Side-chain substitutions in an antibody against a YCII-related protein

The binder covers a mixed surface on a YCII-related domain-containing protein from Rhodobacterales: a helical stretch rich in hydrophobic side chains, a neighbouring strand carrying glutamates, and a small piece of loop. The binder is an antibody Fv. All structures and binding outcomes described here are computed predictions, and none has been measured in an experiment.

Target sequence: MYFILLTFAAQKDRLAEYLDGHKAWLQQGFEDGVFLAAGSMTDGEGGAILAVGESEGDLFARVAQDPFVTGGVVEPEIIGVAPTMMDPRLDFLRGGE

Starting design: VH: QVQLQESGPGLVKPSETLSLTCTVSGFSVSSYNNHWVRQAPGKGLEWLGVIMVSGDTYYNTPFTSRLTISVDTSKNQFSLKLSSVTAADTAVYYCARERNTYFDHWGQGTLVTVSS VL: EIVLTQSPDFQSVTPKEKVTITCRASQSVEMRLHWYQQKPDQSPKLLIKHGAFLLSGIPSRFSGSGSGTDFTLTINSLEAEDAATYYCQQRYTDLVTFGQGTKLEIK

Predicted structure:
């Protein structure tokens, strides 16, 4: 399980230029079954994504293709979590059963 | 606004203990893994060790018998002690903050010379 | 111990040329490889994290690629201020290692 933080970076004033590409990229991640949730950080500093279902290397490659990342609008941080406690509503994450 | 600053004696005699302190600001010393790295004159970077958020320490293999890294949360500092120093321990010593396996902030470095 | 071997050790380059530096790990570090620039008498400066992610404020002429054991730092159209020593660093396990460094000088 991974948390992806997309914090606004040096080119944040160019957000509108890359927004359509970023939204398409997000949609593809959901369609591929990799992204489970995405949204804006409540402090206004960027966005976050919850991801599963692929290797760390494949996930990093996926995030590197985000137009916000390639355009310098955001700086990504990918945090791997091995869950030890989980709400029953998320039991589908426990090894693909 | 994140800053790390090394402090300590610039000259240490052979066989004595090298003692350095890193004072951090803009973050709590207990919320990040914090590292010591050194660089002998004209040489590459050499990792010494880390104190983890958990309080666990890991040391580079050659230093396990001589190195102690500790933290003082009340002063927002972490420290290095290297015992039984020789001329081979002459280096610039850096403290650095880890985030997600990389070092995002470094101190300026402090030169420590081991000489009689 | 995970050994990082950089290539070349040293390169003298002409401004505006493309420069490629490689880092090879003795075993897979996945994406936990990072690149630093160090100018004389300065602390290292992080350029690229996790193989490919450029830090905010770093010029776009710098890029990184690779995964696992083979990583590349590229400087597209070298500038005079890029004369420095470059290091790769990994933390795949509890122990950290650095590559031996690559020194770039301007002709």
């Amino acid at each position: 399980m991974y948390f992806i933080l997309l914090t606004f970076a040096a080119q944040k004033d160019r957000l509108a230029e890359y927004l359509d590409g970023h939204k398409a990229w997000l949609q593809q991640g959901f369609e591929d079954g990799v992204f489970l949730a995405a949204g804006s950080m409540t402090d206004g500093e960027g966005g976050a994504i919850l991801a599963v279902g692929e290797s760390e290397g494949d996930l990093f490659a996926r995030v590197a293709q985000d137009p916000f990342v390639t355009g310098g609008v955001v700086e990504p941080e990918i945090i791997g979590v091995a869950p030890t406690m989980m709400d029953p509503r998320l039991d589908f994450l426990r090894g693909g059963e | 606004q994140v800053q790390l600053q090394e402090s300590g004696p610039g000259l240490v005699k052979p066989s004595e203990t090298l003692s350095l302190t890193c004072t951090v600001s803009g973050f709590s010393v207990s919320s990040y893994n914090n590292h010591w790295v050194r660089q002998a004159p004209g040489k590459g970077l050499e990792w010494l060790g880390v104190i983890m958020v958990s309080g666990d320490t890991y040391y580079n293999t050659p230093f396990t018998s001589r190195l102690t890294i500790s933290v003082d949360t009340s002063k927002n500092q972490f420290s290095l002690k290297l015992s039984s120093v020789t001329a081979a321990d002459t280096a610039v010593y850096y403290c650095a903050r880890e985030r997600n396996t990389y070092f995002d902030h470094w101190g300026q470095g402090t030169l420590v010379t081991v000489s009689s | 111990e995970i050994v990082l071997t950089q290539s070349p050790d040293f390169q003298s380059v002409t401004p505006k040329e493309k420069v490629t530096i490689t880092c090879r790990a003795s075993q897979s570090v996945e994406m936990r490889l990072h690149w630093y620039q160090q100018k004389p008498d300065q602390s290292p400066k992080l350029l690229i994290k996790h193989g490919a992610f450029l830090l905010s404020g770093i010029p776009s002429r710098f890029s990184g690629s690779g995964s696992g054991t083979d990583f590349t730092l590229t400087i597209n159209s070298l500038e005079a201020e890029d004369a420095a020593t470059y290091y790769c660093q990994q933390r795949y396990t509890d122990l950290v290692t650095f590559g031996q460094g690559t020194k770039l000088e301007i002709k």

Binder residues carry the prefix H: for the heavy chain or L: for the light chain, and target residues have no prefix. Numbering is sequential along each chain and follows no antibody scheme. Each mutant is made from, and compared with, the best design so far, called the baseline.

1. The framework residue L:Lys49 lies against Glu75, forms salt bridges with Glu75 and Glu77, and hydrogen-bonds to the backbone of Pro76. True or false: L:Lys49 to His would cost the binder some of its binding? True, predicted binding falls sharply, and lysine stays. The mutant cannot be placed reliably on the target. Histidine is shorter and mostly uncharged, so it probably cannot replace an ammonium group held between the glutamates.

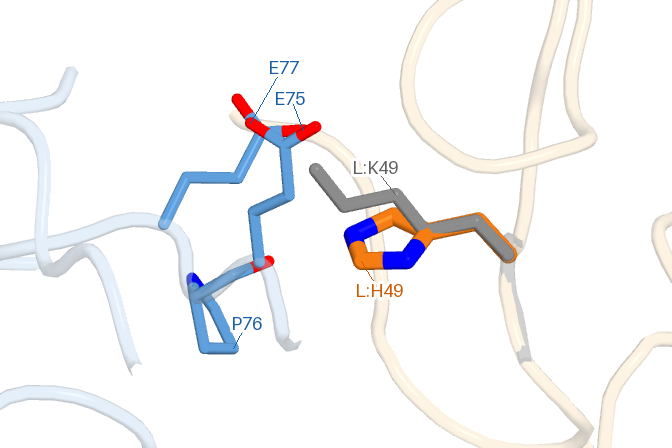
L:Lys49 to His beside Glu75, Pro76 and Glu77, with the old side chain in gray, the new one in orange and target residues in blue. Throughout, dashed lines are the polar contacts of just the one model drawn; the text goes by what most predictions agree on, which may be fewer bonds.

2. In CDR-L2, L:Phe53 nestles among Phe60, Val63, Ala64, Pro76 and Ile78. Is the L:Phe53 to Tyr mutant better, worse or the same as the baseline? It is predicted to be far worse and is set aside. No dependable bound arrangement emerges. The only addition is a hydroxyl, which would plausibly crowd this hydrophobic pocket or be buried without a hydrogen-bond partner.

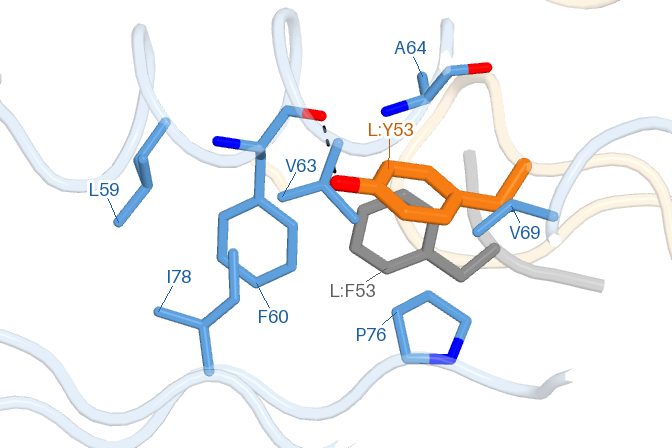
L:Phe53 to Tyr among target residues including Phe60, Val63, Ala64, Pro76 and Ile78.

3. Does L:Lys49 to Phe, which replaces the partner of Glu75, Pro76 and Glu77 with an aromatic ring, improve affinity? No, predicted affinity drops steeply, and the baseline stands. The mutant's position on the target is uncertain. Phenylalanine offers neither a charge nor a hydrogen-bond donor, so it likely leaves the carboxylates and the backbone carbonyl poorly satisfied.

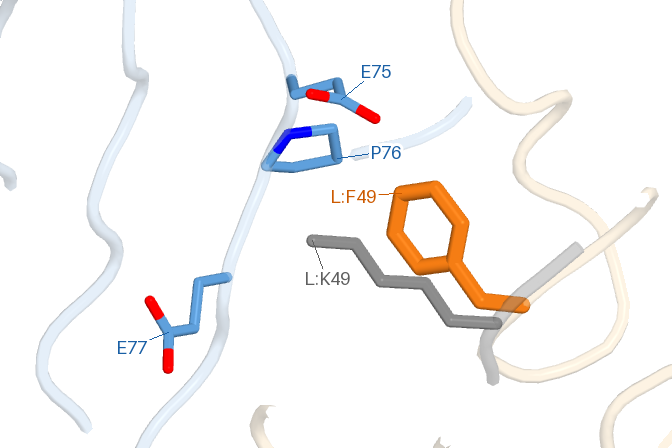
L:Lys49 to Phe, shown with Glu75, Pro76 and Glu77.

4. In CDR-H3, H:Asn100 rests on Glu77 and hydrogen-bonds to it and to the backbone of Ile78. Would H:Asn100 to Arg make a stronger or a weaker candidate? Much weaker, the prediction says, so asparagine is kept. The new contacts cannot be assigned with confidence. A positive charge near Glu77 looks attractive, but the site probably needs a compact polar group that fits close against the strand.

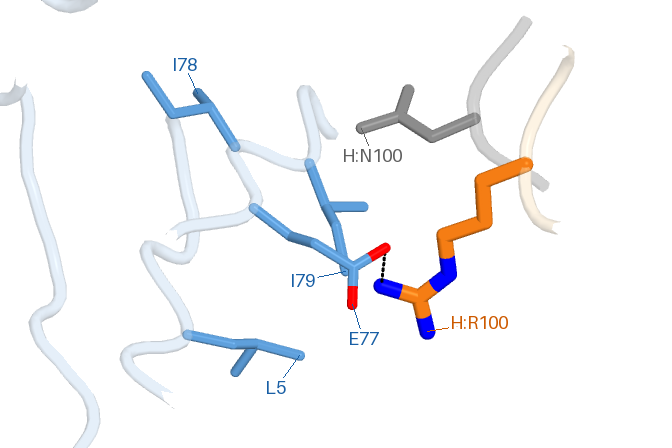
H:Asn100 to Arg near Leu5, Glu77, Ile78 and Ile79.

5. Next door, H:Arg99 leans on Glu77 without forming a salt bridge. Is the H:Arg99 to Leu mutant a poorer binder than the baseline? Yes, it is predicted to be far poorer and is dropped. It has no well-defined binding mode. Leucine's branched shape may cover Glu77 badly, though the contacts alone do not explain so large a loss.

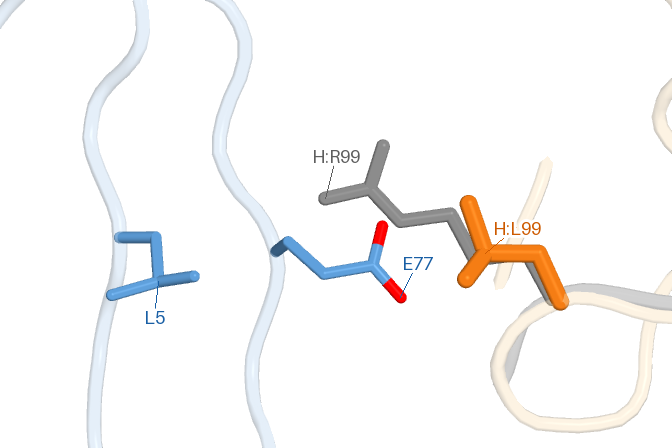
H:Arg99 to Leu beside Leu5 and Glu77.

6. L:Leu55, in CDR-L2, only grazes Glu75. What is the binding outcome of L:Leu55 to Arg? No meaningful shift is predicted, and leucine remains. Arginine also just brushes Glu75. The position appears too peripheral for an opposite charge to settle into a useful salt bridge.

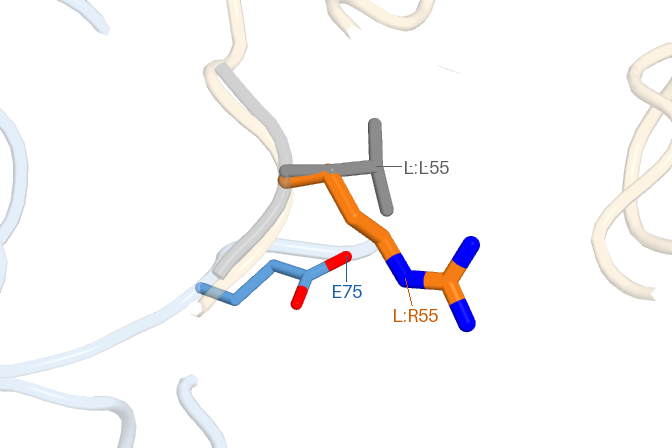
L:Leu55 to Arg, shown with Glu75.

7. L:His50, also in CDR-L2, sits against Phe60. True or false: L:His50 to Val would cost the binder some of its binding? True, the computed loss is large, and histidine stays. No trustworthy picture of the complex results. Valine, short and branched near the backbone, probably lacks the reach and flat face that histidine presents to the target's aromatic ring.

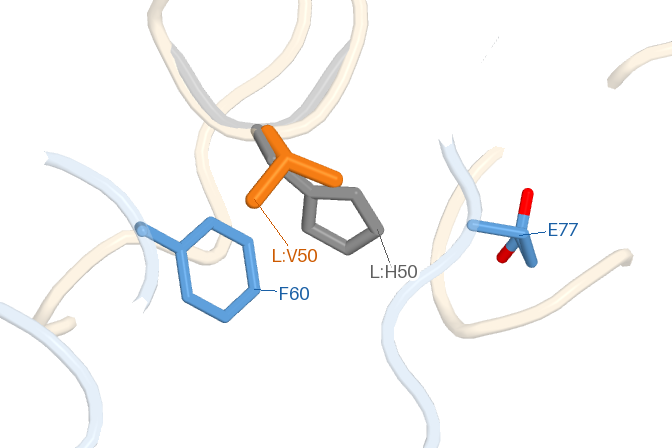
L:His50 to Val, laid onto the baseline's pose, with Phe60 and Glu77.

8. L:Lys49 to Asn puts a neutral amide where lysine meets Glu75, Glu77 and the Pro76 backbone. Is this mutant better, worse or the same as the baseline? Far worse in predicted binding, so lysine is again retained. Where the mutant would sit is unclear. With histidine, phenylalanine and asparagine all faring badly, the likely requirement is lysine's positive charge, its reach, or both.

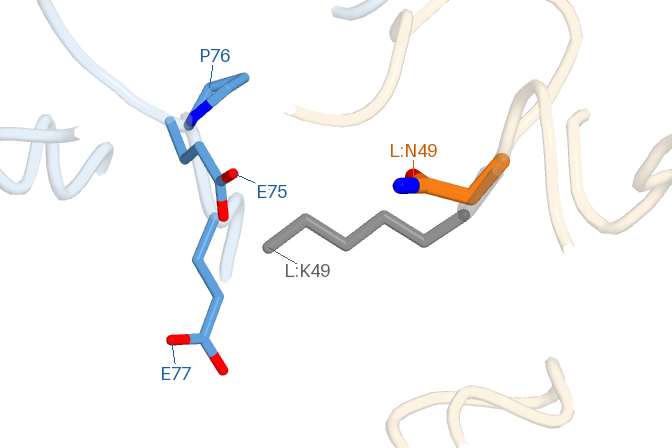
L:Lys49 to Asn next to Glu75, Pro76 and Glu77.

9. Does H:Arg99 to Phe, at the CDR-H3 position that rests against Glu77, improve affinity? Yes, predicted affinity improves, and this mutant becomes the baseline. Phenylalanine lies against Glu77 as arginine did, so a positive charge is evidently dispensable here. Arginine and phenylalanine both end in a flat group, which leucine lacks, suggesting that shape matters more than hydrophobicity alone.

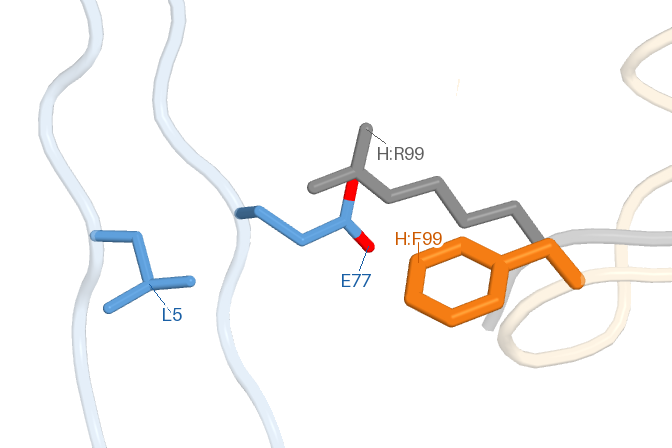
H:Arg99 to Phe beside Leu5 and Glu77.

10. H:Tyr102, in CDR-H3, presses against Glu77 and hydrogen-bonds to it. Would H:Tyr102 to Asn make a stronger or a weaker candidate? Weaker, as modelled, and tyrosine is kept. The bound geometry becomes uncertain. Asparagine can donate a hydrogen bond, but it is probably too short to reach Glu77 from here, and it gives up the ring's packing surface.

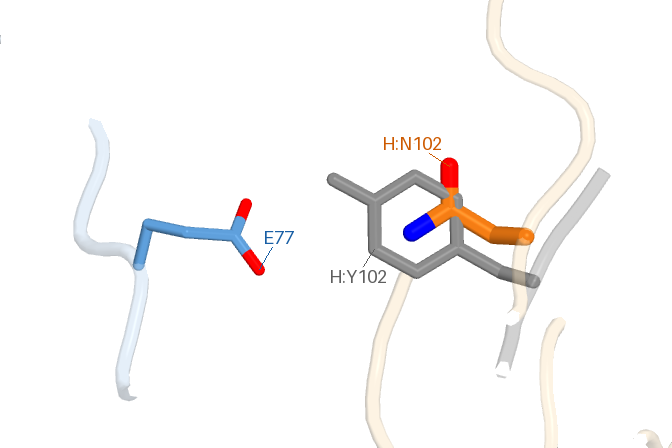
H:Tyr102 to Asn, shown with Glu77.

11. H:Asn100 to Phe replaces the amide that hydrogen-bonds to Glu77 and the Ile78 backbone. Is this mutant a poorer binder than the baseline? Yes, it is expected to be much poorer and is not carried forward. It finds no convincing placement on the target. Like arginine, phenylalanine is much larger than asparagine, and its ring cannot make the same hydrogen bonds, which again points to a snug polar site.

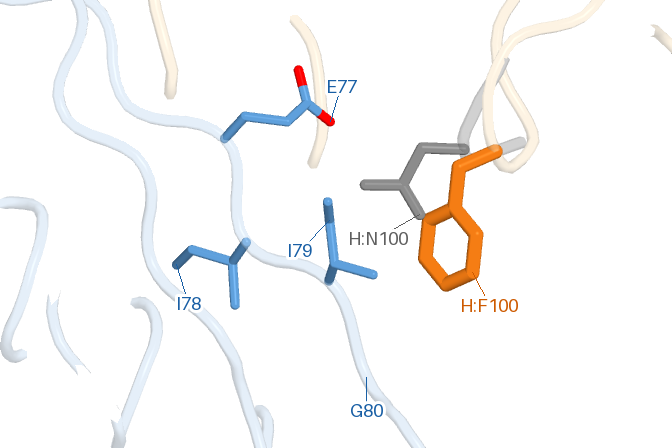
H:Asn100 to Phe, laid onto the baseline's pose, with Glu77, Ile78, Ile79 and Gly80.

12. L:Ala52, in CDR-L2, makes no consistent contact with the target. What is the binding outcome of L:Ala52 to Leu? A large predicted improvement, and the substitution joins H:Phe99 in the baseline. Leucine reaches Phe60, and L:Glu30 in CDR-L1 now also rests against Glu56. The longer side chain likely fills space that alanine leaves empty, extending the hydrophobic contact around Phe60.

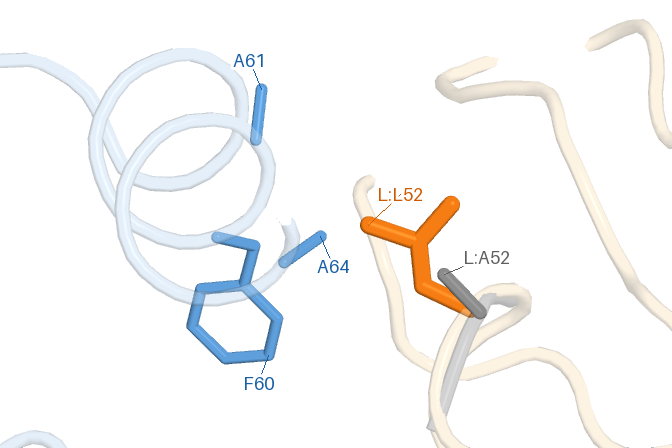
L:Ala52 to Leu near Phe60, Ala61 and Ala64.

13. In this baseline, L:Phe53 touches Phe60, Val63, Ala64, Val69, Pro76 and Ile78. True or false: L:Phe53 to Ser would cost the binder some of its binding? True, much of the predicted binding is lost, and phenylalanine stays. The complex is too uncertain to yield contacts. Small, polar serine presumably leaves the pocket vacant. Together with the tyrosine result, this suggests a site closely matched to a plain nonpolar ring.

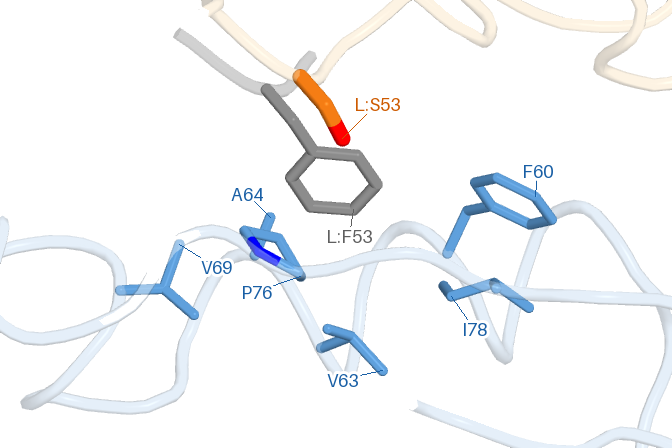
L:Phe53 to Ser among Phe60, Val63, Ala64, Val69, Pro76 and Ile78.

14. L:Leu52 now lies against Phe60. Is the L:Leu52 to Val mutant better, worse or the same as the baseline? It is predicted to be worse, so leucine is retained. Valine touches Ala64 instead of Phe60, and the packing of L:Glu30 against Glu56 disappears. As with alanine, being nonpolar seems insufficient without the length to reach Phe60.

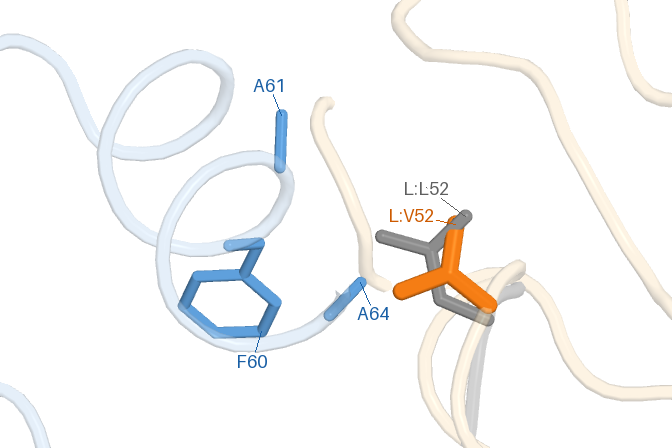
L:Leu52 to Val near Phe60, Ala61 and Ala64.

15. In CDR-L1, L:Arg32 forms a salt bridge with Glu56. Does L:Arg32 to Lys improve affinity? No, predicted affinity holds about steady, and the baseline keeps arginine. Lysine makes the same salt bridge, so either long, positively charged side chain appears to serve.

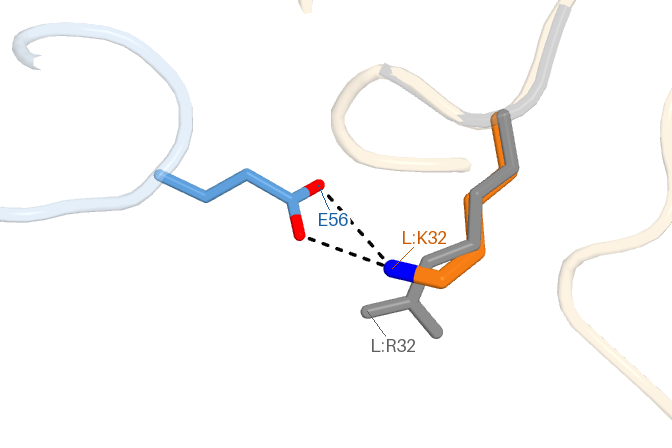
L:Arg32 to Lys, shown with Glu56.

The best design overall carries H:Arg99 to Phe and L:Ala52 to Leu. It is predicted to bind far better than the starting design, although its interface is modelled with only moderate confidence.

Final design: VH: QVQLQESGPGLVKPSETLSLTCTVSGFSVSSYNNHWVRQAPGKGLEWLGVIMVSGDTYYNTPFTSRLTISVDTSKNQFSLKLSSVTAADTAVYYCAREFNTYFDHWGQGTLVTVSS VL: EIVLTQSPDFQSVTPKEKVTITCRASQSVEMRLHWYQQKPDQSPKLLIKHGLFLLSGIPSRFSGSGSGTDFTLTINSLEAEDAATYYCQQRYTDLVTFGQGTKLEIK

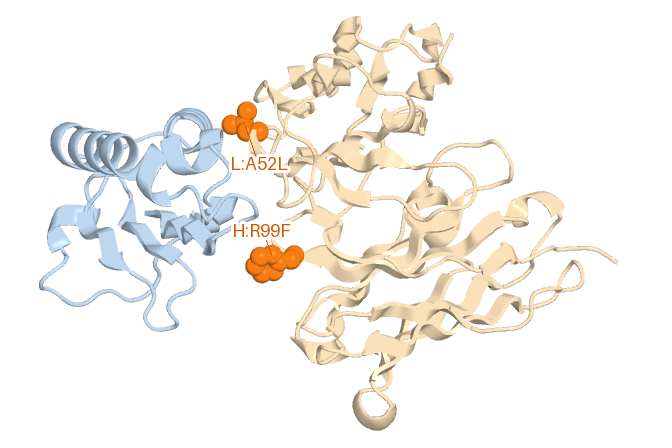
The whole final complex, with the target in pale blue, the binder in pale orange and the side chains that differ from the start as orange spheres.

On the target's helical face, the predictions favor close nonpolar packing around Phe60. L:Phe53 fills the pocket between the helical residues and the strand, L:His50 sets a ring against Phe60, and L:Leu52 has the length to join them. Nearby, Glu56 pairs about equally well with arginine or lysine at L:32. L:Met31 also touches this face, and L:Ser56 meets Ala9, Ala10 and Glu75, but neither position is varied, so their importance is untested.

Along the acidic strand, the predictions favor a particular kind of side chain at each position: a long, positive lysine at L:49, a compact amide at H:100, a hydrogen-bonding aromatic ring at H:102, and a flat group at H:99, where phenylalanine does best of those tried.

The substitutions to avoid, by these predictions, are those that remove the lysine at L:49, add bulk at H:100, put leucine at H:99, bring a hydroxyl to L:53, or shorten L:50, L:52 or H:102. Adding positive charge near a glutamate is not enough in itself, since arginine brings no predicted gain at L:55 and a large loss at H:100.